# Side-chain swaps in a nanobody against an acyl carrier protein

The target is a bacterial acyl carrier protein of polyketide-8 synthase, and the binder is a 122-residue nanobody.

Target sequence: MKLNELIIETFVLSSDISVKDEQGPGDLPGWDSLGHLTLMNAIERVYSVSVDMEEMIAIETVLDIRALLTEKGISDF

Starting nanobody: QVQLQESGGGLVQAGGSLRLSCAASGTILSVRTVGWYRQAPGKERELVAGIKYNDRTEYADSVKGRFTISRDNAKNTVYLQMNSLKPEDTAVYYCAVYRVLRARFGLDADYWGQGTQVTVSS

The two are predicted to dock like this:
């Protein structure tokens, strides 16, 4: 599953929303503190990775999530 | 397993230049936070320069304007260009690698190289 599709599903956004790499918590409807935790849990499930608290707190943008997935060995997101 | 190999150290006259390299295997440096540290005899290891995955850099005040950190992602290598070297730059220089989203530098890096000696004669 593509990361942008996962973000759209998690926050129940319109399918025509264009998720941008510079967006982060507060920049999309539903991406508040609870939404961020929900997205991190979805990422762990979909990509079979572990995201610890330090990583969750450090994420400021979608680009940070892509860098994190790459570091964890995910090649298709 | 991650391996880091520093190179490029040596003896140089004051005012000279050196380029240090930190080549990695077993990890991808383009998605890591990487720092160069140095330790002179009898002193604590200190940060010299750092680079994050998003190209943000920071430098110790003592080296600003003289040293430049950079990376070559195709070679999986991070460099430290050291210009206008002074005798007080004499130290063993270490490459340190952190998780991609590391906000601050510290001595708790995930991986350390073995170090390369830089000696600046007056």
């Amino acid at each position: 599953m593509k990361l942008n599709e996962l973000i759209i599903e998690t926050f129940v956004l319109s399918s025509d929303i264009s998720v941008k790499d510079e967006q982060g918590p507060g920049d999309l409807p539903g991406w508040d503190s609870l939404g961020h935790l929900t997205l991190m849990n979805a990422i762990e499930r979909v990509y079979s990775v572990s995201v610890d608290m330090e990583e969750m707190i450090a994420i400021e943008t979608v680009l940070d999530i892509r860098a994190l997935l790459t570091e964890k060995g995910i090649s298709d997101f | 397993q991650v391996q880091l190999q520093e190179s490029g150290g040596g003896l140089v006259q004051a005012g000279g230049s050196l380029r240090l390299s930190c080549a990695a295997s077993g990890t991808i440096l383009s998605v890591r936070t990487v720092g160069w540290y140095r330790q002179a005899p009898g002193k604590e290891r200190e940060l010299v320069a750092g680079i994050k995955y998003n190209d943000r850099t920071e430098y110790a005040d003592s080296v600003k304007g003289r040293f430049t950190i950079s990376r070559d992602n195709a070679k999986n290598t991070v460099y430290l260009q050291m210009n206008s070297l002074k005798p007080e730059d004499t130290a063993v220089y270490y490459c340190a690698v952190y998780r991609v989203l590391r906000a601050r530098f510290g001595l708790d890096a995930d991986y350390w190289g073995q170090g390369t000696q830089v000696t600046v004669s007056s």

The site on the target combines helical residues E54, E55, A58, L63, D64, A67, L68, T70 and E71 with loop residues D52, I59 and E60. It is strongly acidic, with nonpolar side chains among the carboxylates. The nanobody initially meets it with V31 and R32 in CDR1, Y53 in CDR2, and R99, V100 and L101 in CDR3. Numbering runs sequentially along each chain and follows no antibody scheme.

All structures here are computed, and every statement about binding comes from scoring their interfaces rather than from measurement. Each design is built on and compared with the template, the best sequence so far.

## Design 1: V31→H and R99→K

Swapping V31→H and R99→K together is predicted to be damaging. In the template, the nanobody's V31 rests against target T70 and E71, while its R99 forms salt bridges with target D52, E54 and E55. The new design has no reliable pose. Lysine keeps the charge but lacks arginine's broad guanidinium group, and histidine is bulkier than valine, so either swap could be responsible.

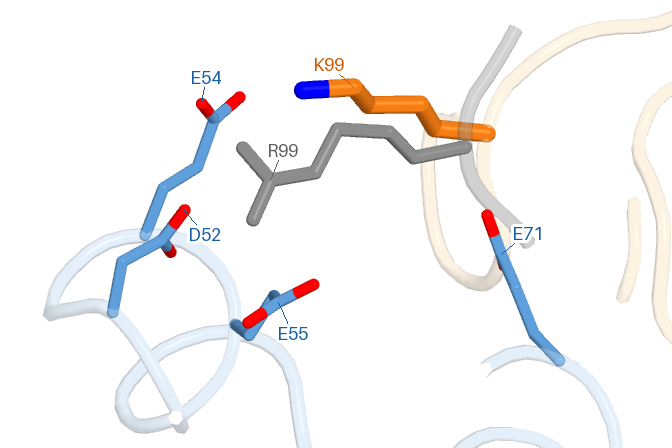
R99→K near target D52, E54, E55 and E71, with the old side chain gray, the new one orange and target residues blue. Here and below, any dashes link polar atoms that lie close in one sampled model; some don't hold up in repeat predictions, and the text doesn't count them.

## Design 2: R99→E and L101→D

The design carrying R99→E and L101→D scores below the template. The nanobody's L101 normally lies against target A58, D64 and L68, and its R99 pairs with the acidic cluster. Neither replacement can be placed with confidence. Adding carboxylates opposite an acidic surface plausibly causes repulsion, though the pair cannot show what each swap costs.

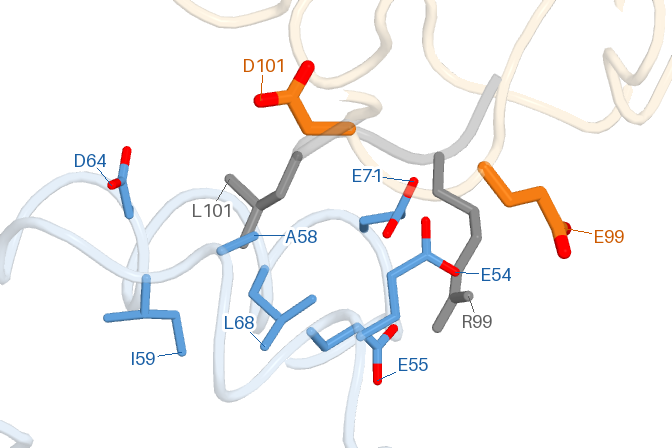
L101→D and R99→E laid onto the earlier pose, with target E54, E55, A58, I59, D64, L68 and E71.

## Design 3: V100→L

With V100→L, the nanobody is predicted to bind more weakly. Its V100 fits against target A67, L68 and E71, and hydrogen-bonds to E71 through its own backbone. With leucine, the docking becomes uncertain. Leucine is also nonpolar but is longer and branches farther out, which suggests that shape matters here.

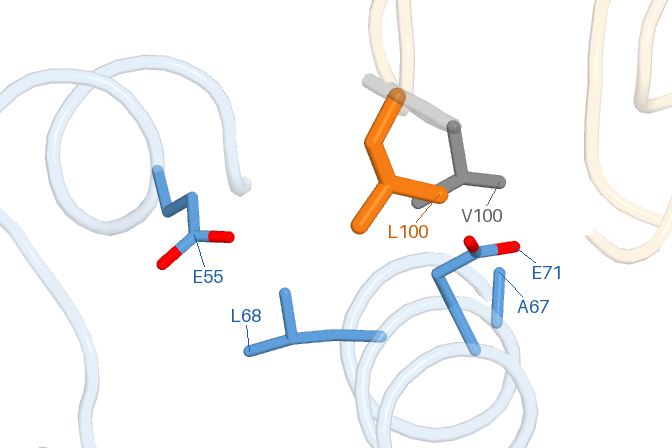
V100→L beside target E55, A67, L68 and E71.

## Design 4: Y53→W

Y53→W in CDR2 is predicted to be damaging. The tyrosine lies across target L63, D64 and A67 and hydrogen-bonds to D64, including its backbone. Tryptophan yields no dependable pose. It preserves aromatic character, but the larger ring and missing hydroxyl probably cannot reproduce this combination of packing and polar contact.

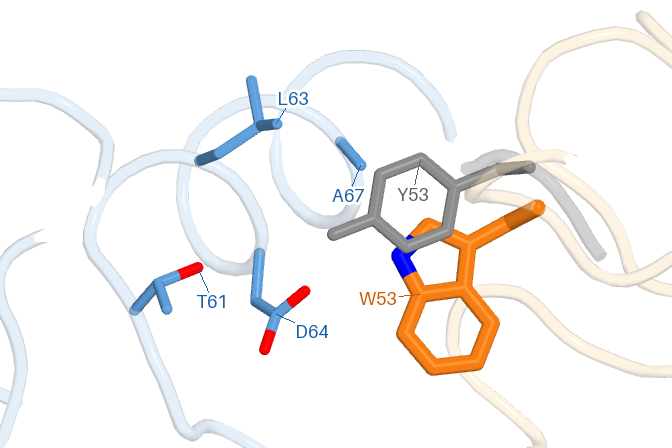
Y53→W laid onto the earlier pose, with target T61, L63, D64 and A67.

## Design 5: V31→P

The V31→P design scores below the template. Valine's contact with target T70 and E71 gives way to a complex that cannot be modelled confidently. Proline is similar in size, but it restricts the backbone and removes an amide hydrogen, so it may distort CDR1.

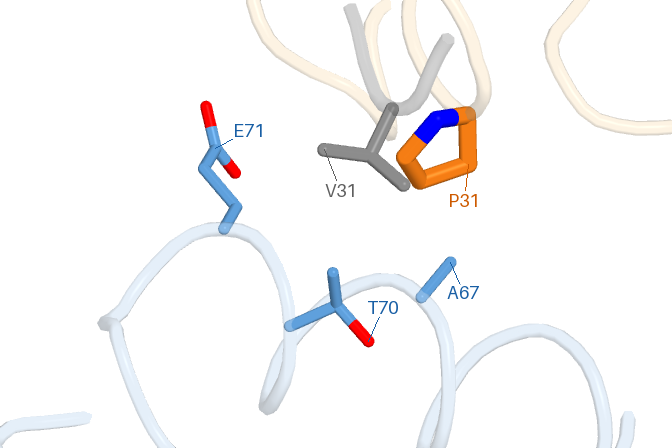
V31→P next to target A67, T70 and E71.

## Design 6: R99→E

On its own, R99→E is predicted to be tolerated, scoring about level with the template. The nanobody adopts a different pose, however. Where arginine bridges target D52, E54 and E55, glutamate makes no lasting contact. The tie therefore compares different arrangements and does not show that the acidic cluster accepts a negative charge. The template stays unchanged.

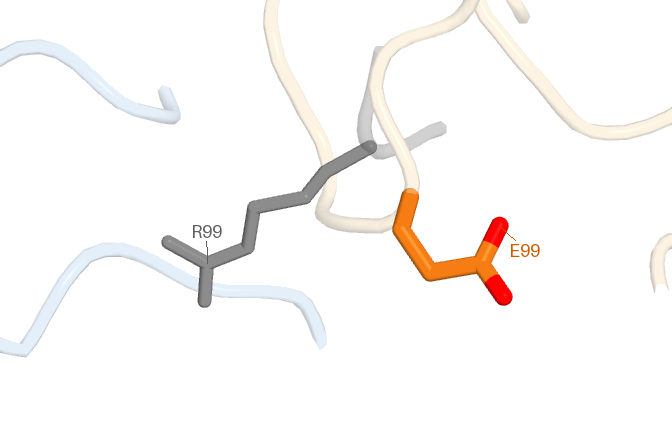
R99→E with the old binder laid onto the new pose, where no target residue is close enough to draw.

## Design 7: A103→K

A103→K in CDR3 is predicted to be advantageous. Alanine has no consistent contact with the target, whereas lysine lies along target A58 and forms a salt bridge with E60. A hydrocarbon stem ending in a positive charge suits a small nonpolar residue beside a carboxylate, which probably explains the gain. This design becomes the template.

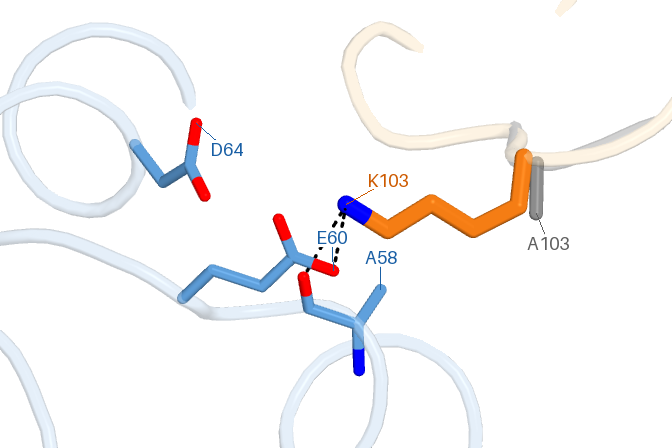
A103→K with target A58, E60 and D64.

## Design 8: R32→K and K103→L

Combining R32→K with K103→L gives a design that scores far below the template. Beforehand, the nanobody's R32 pairs with target E71, and its K103 touches A58 and pairs with E60. Afterward, no convincing pose emerges. The first swap conserves charge and the second removes it, making the loss of the E60 salt bridge a reasonable but unproven explanation.

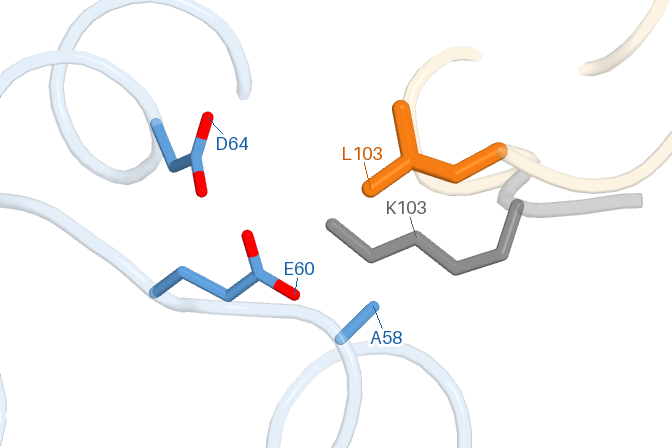
K103→L laid onto the earlier pose, with target A58, E60 and D64.

## Design 9: Y53→V and R99→E

With Y53→V and R99→E, the nanobody is predicted to bind much more weakly. Valine lacks the ring and hydroxyl that tyrosine offers to target L63, D64 and A67, and glutamate reverses the charge facing D52, E54 and E55. The pose is unresolved. R99→E alone was tolerated, but in another pose and an earlier template, so the damage cannot be assigned wholly to valine.

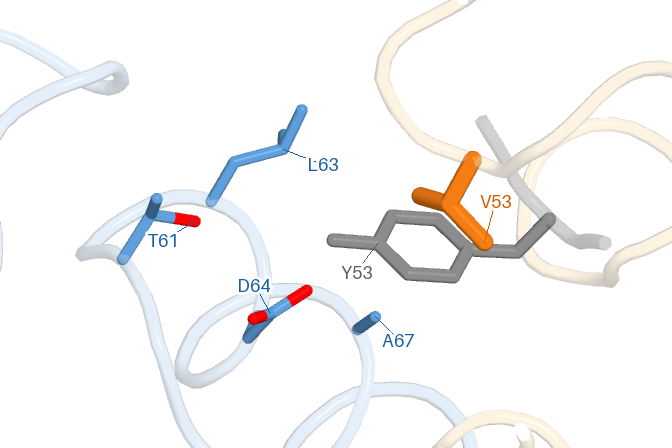
Y53→V near target T61, L63, D64 and A67.

## Design 10: F105→W

The F105→W design scores above the template. Neither aromatic residue at this CDR3 position touches the target consistently, so the contacts do not explain the gain. The larger ring might support the loop's conformation, but that is conjecture. W105 joins K103 in the template.

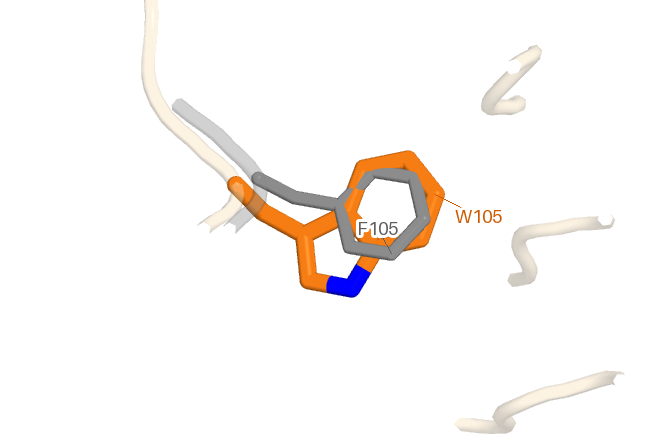
F105→W, with no target residue close enough to draw.

## Design 11: Y53→L

Y53→L is predicted to be severely damaging. In this template, the tyrosine covers target L63 and A67 and remains hydrogen-bonded to D64. Leucine leaves the nanobody without a well-defined pose. It offers nonpolar surface but no side-chain hydrogen bond. Taken with the tryptophan result, this suggests that the patch favors tyrosine's particular shape and hydroxyl.

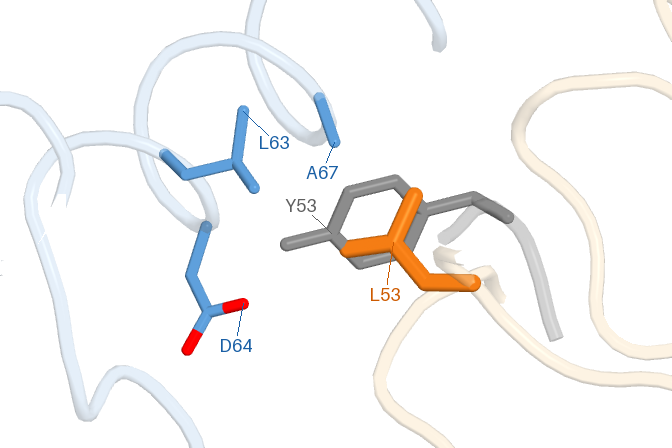
Y53→L beside target L63, D64 and A67.

## Design 12: I28→S and R32→K

Making I28→S and R32→K in CDR1 gives a nanobody predicted to bind more tightly. K32 retains arginine's salt bridge with target E71 and also packs against that residue. Position 28 of the nanobody has no persistent target contact before or after. The added packing may help, but neither swap is tested alone, and both enter the template. Lysine is evidently compatible with position 32 here, which adds to the suspicion of K103→L in design 8.

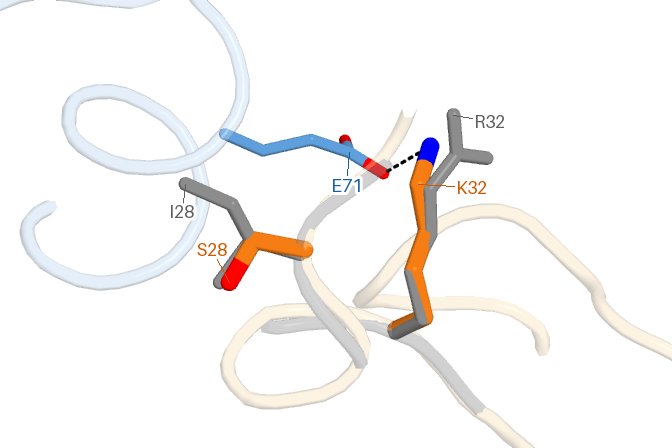
R32→K and I28→S, shown with target E71.

## Design 13: V100→I

The V100→I design scores far below the template. Isoleucine keeps the contacts with target A67 and E71, including the backbone hydrogen bond, but loses L68. Elsewhere, the nanobody's K32 stops packing against E71, and its Y53 and K103 lose their hydrogen bonds to the backbones of target D64 and A58, respectively. One extra methylene appears to unsettle contacts in every CDR. As with leucine, the likely cause is a space that closely fits valine.

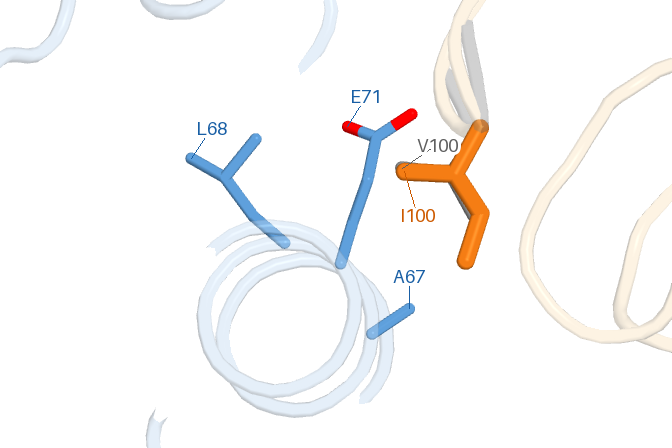
V100→I against target A67, L68 and E71.

## Design 14: R99→N

R99→N is predicted to weaken binding greatly. Asparagine is short and neutral, so it cannot replace arginine's salt bridges with target D52, E54 and E55, and no trustworthy pose is found. Arginine seems to anchor this particular arrangement, a reading consistent with the change of pose in design 6.

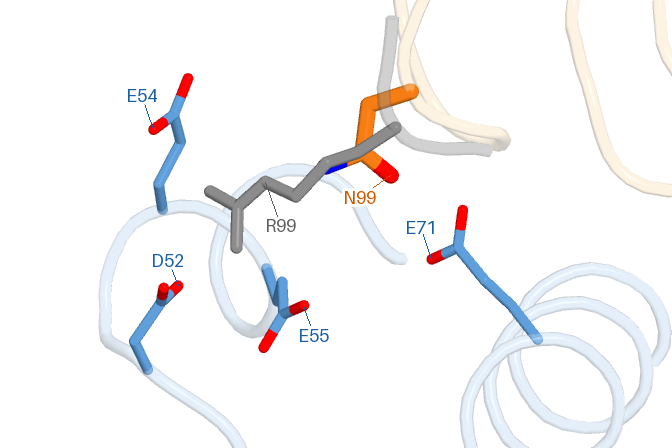
R99→N near target D52, E54, E55 and E71.

## Design 15: L101→N

With L101→N, the design falls far below the template in score. The nanobody's leucine by now nestles among target A58, I59, D64 and L68, whereas the asparagine design has no settled placement. The side chains are similar in size, but an amide probably loses water in this largely nonpolar patch without gaining suitable hydrogen-bond partners.

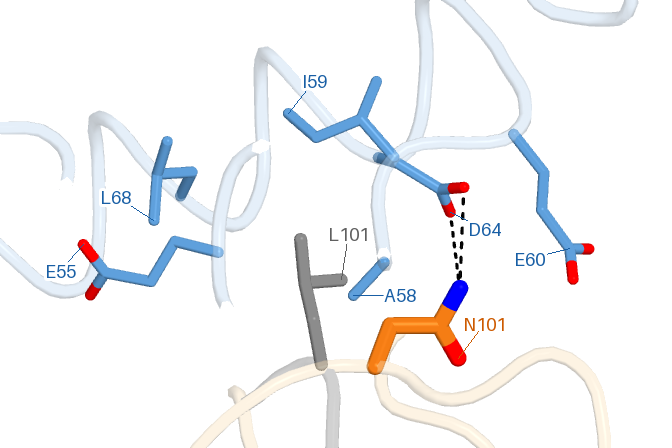
L101→N among target E55, A58, I59, E60, D64 and L68.

## Design 16: Y53→H and K103→L

Pairing Y53→H with K103→L is predicted to be highly damaging, and the resulting pose is uncertain. Histidine can form hydrogen bonds, but it may be too short to reach target D64 as tyrosine does. Leucine can supply neither lysine's salt bridge with target E60 nor a side-chain hydrogen bond to the A58 backbone. Their separate effects are unknown.

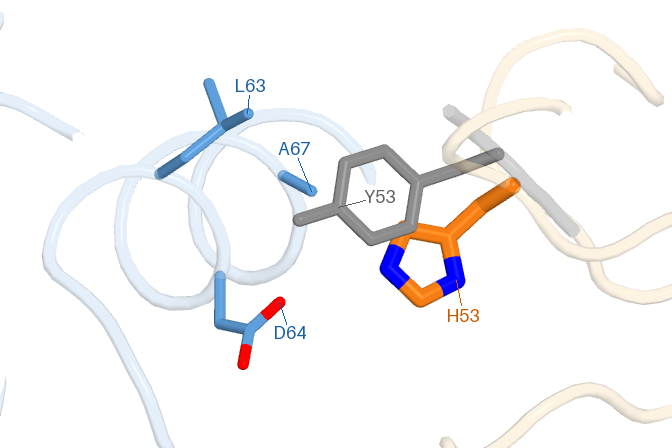
Y53→H laid onto the earlier pose, with target L63, D64 and A67.

## Design 17: V100→A and K103→L

The design with V100→A and K103→L scores far below the template. The nanobody's A100 keeps the backbone hydrogen bond to target E71 but loses valine's packing against A67, L68 and E71. Its L103 touches target E54, I57 and A58, giving up the E60 salt bridge and the hydrogen bond to A58. Its Y53 also slips off target L63. The new leucine contacts apparently cannot offset these losses, though neither swap is isolated.

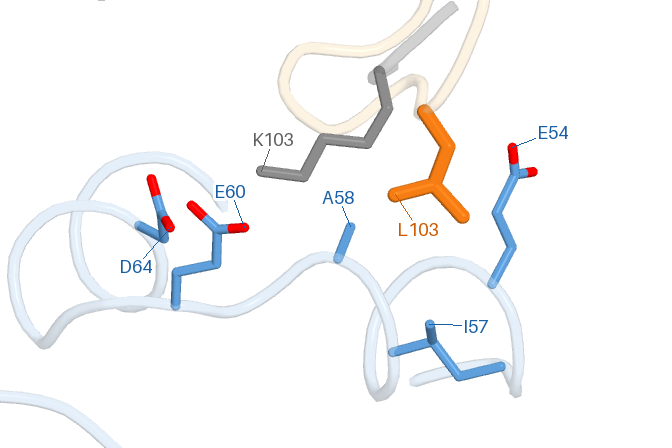
K103→L with target E54, I57, A58, E60 and D64.

## The resulting nanobody

The best overall is design 12, which carries I28→S, R32→K, A103→K and F105→W. It scores far above the starting nanobody, and its interface is predicted with confidence.

Final sequence: QVQLQESGGGLVQAGGSLRLSCAASGTSLSVKTVGWYRQAPGKERELVAGIKYNDRTEYADSVKGRFTISRDNAKNTVYLQMNSLKPEDTAVYYCAVYRVLRKRWGLDADYWGQGTQVTVSS

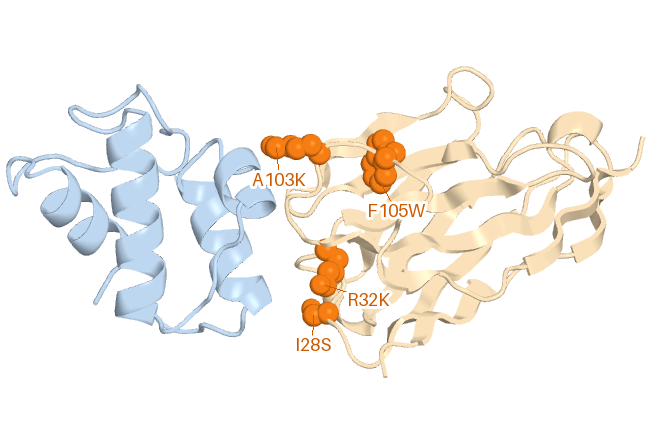
The final complex, with the target pale blue, the nanobody pale orange and the side chains that differ from the start as orange spheres.

## What this target wants from a binder

The predictions favor positive charges around a closely fitted nonpolar core. The nanobody's R99 faces target D52, E54 and E55, its K103 reaches E60, and its K32 pairs with E71. Between them, nanobody V100 fits against target A67, L68 and E71, while L101 covers A58, I59, D64 and L68. Nanobody Y53 supplies a ring for target L63 and A67 and hydrogen bonding for D64, and V31 lies against target T70 and E71. W105 is favored for reasons the contacts leave open, and S28 only as part of a pair.

In the nanobody, the predictions argue against enlarging V100, making L101 polar, replacing Y53 or putting proline at position 31. Removing the positive charge at 99 weakens predicted binding or changes the pose. Shrinking V100 and replacing K103 with leucine also look unfavorable, although that evidence comes only from paired swaps.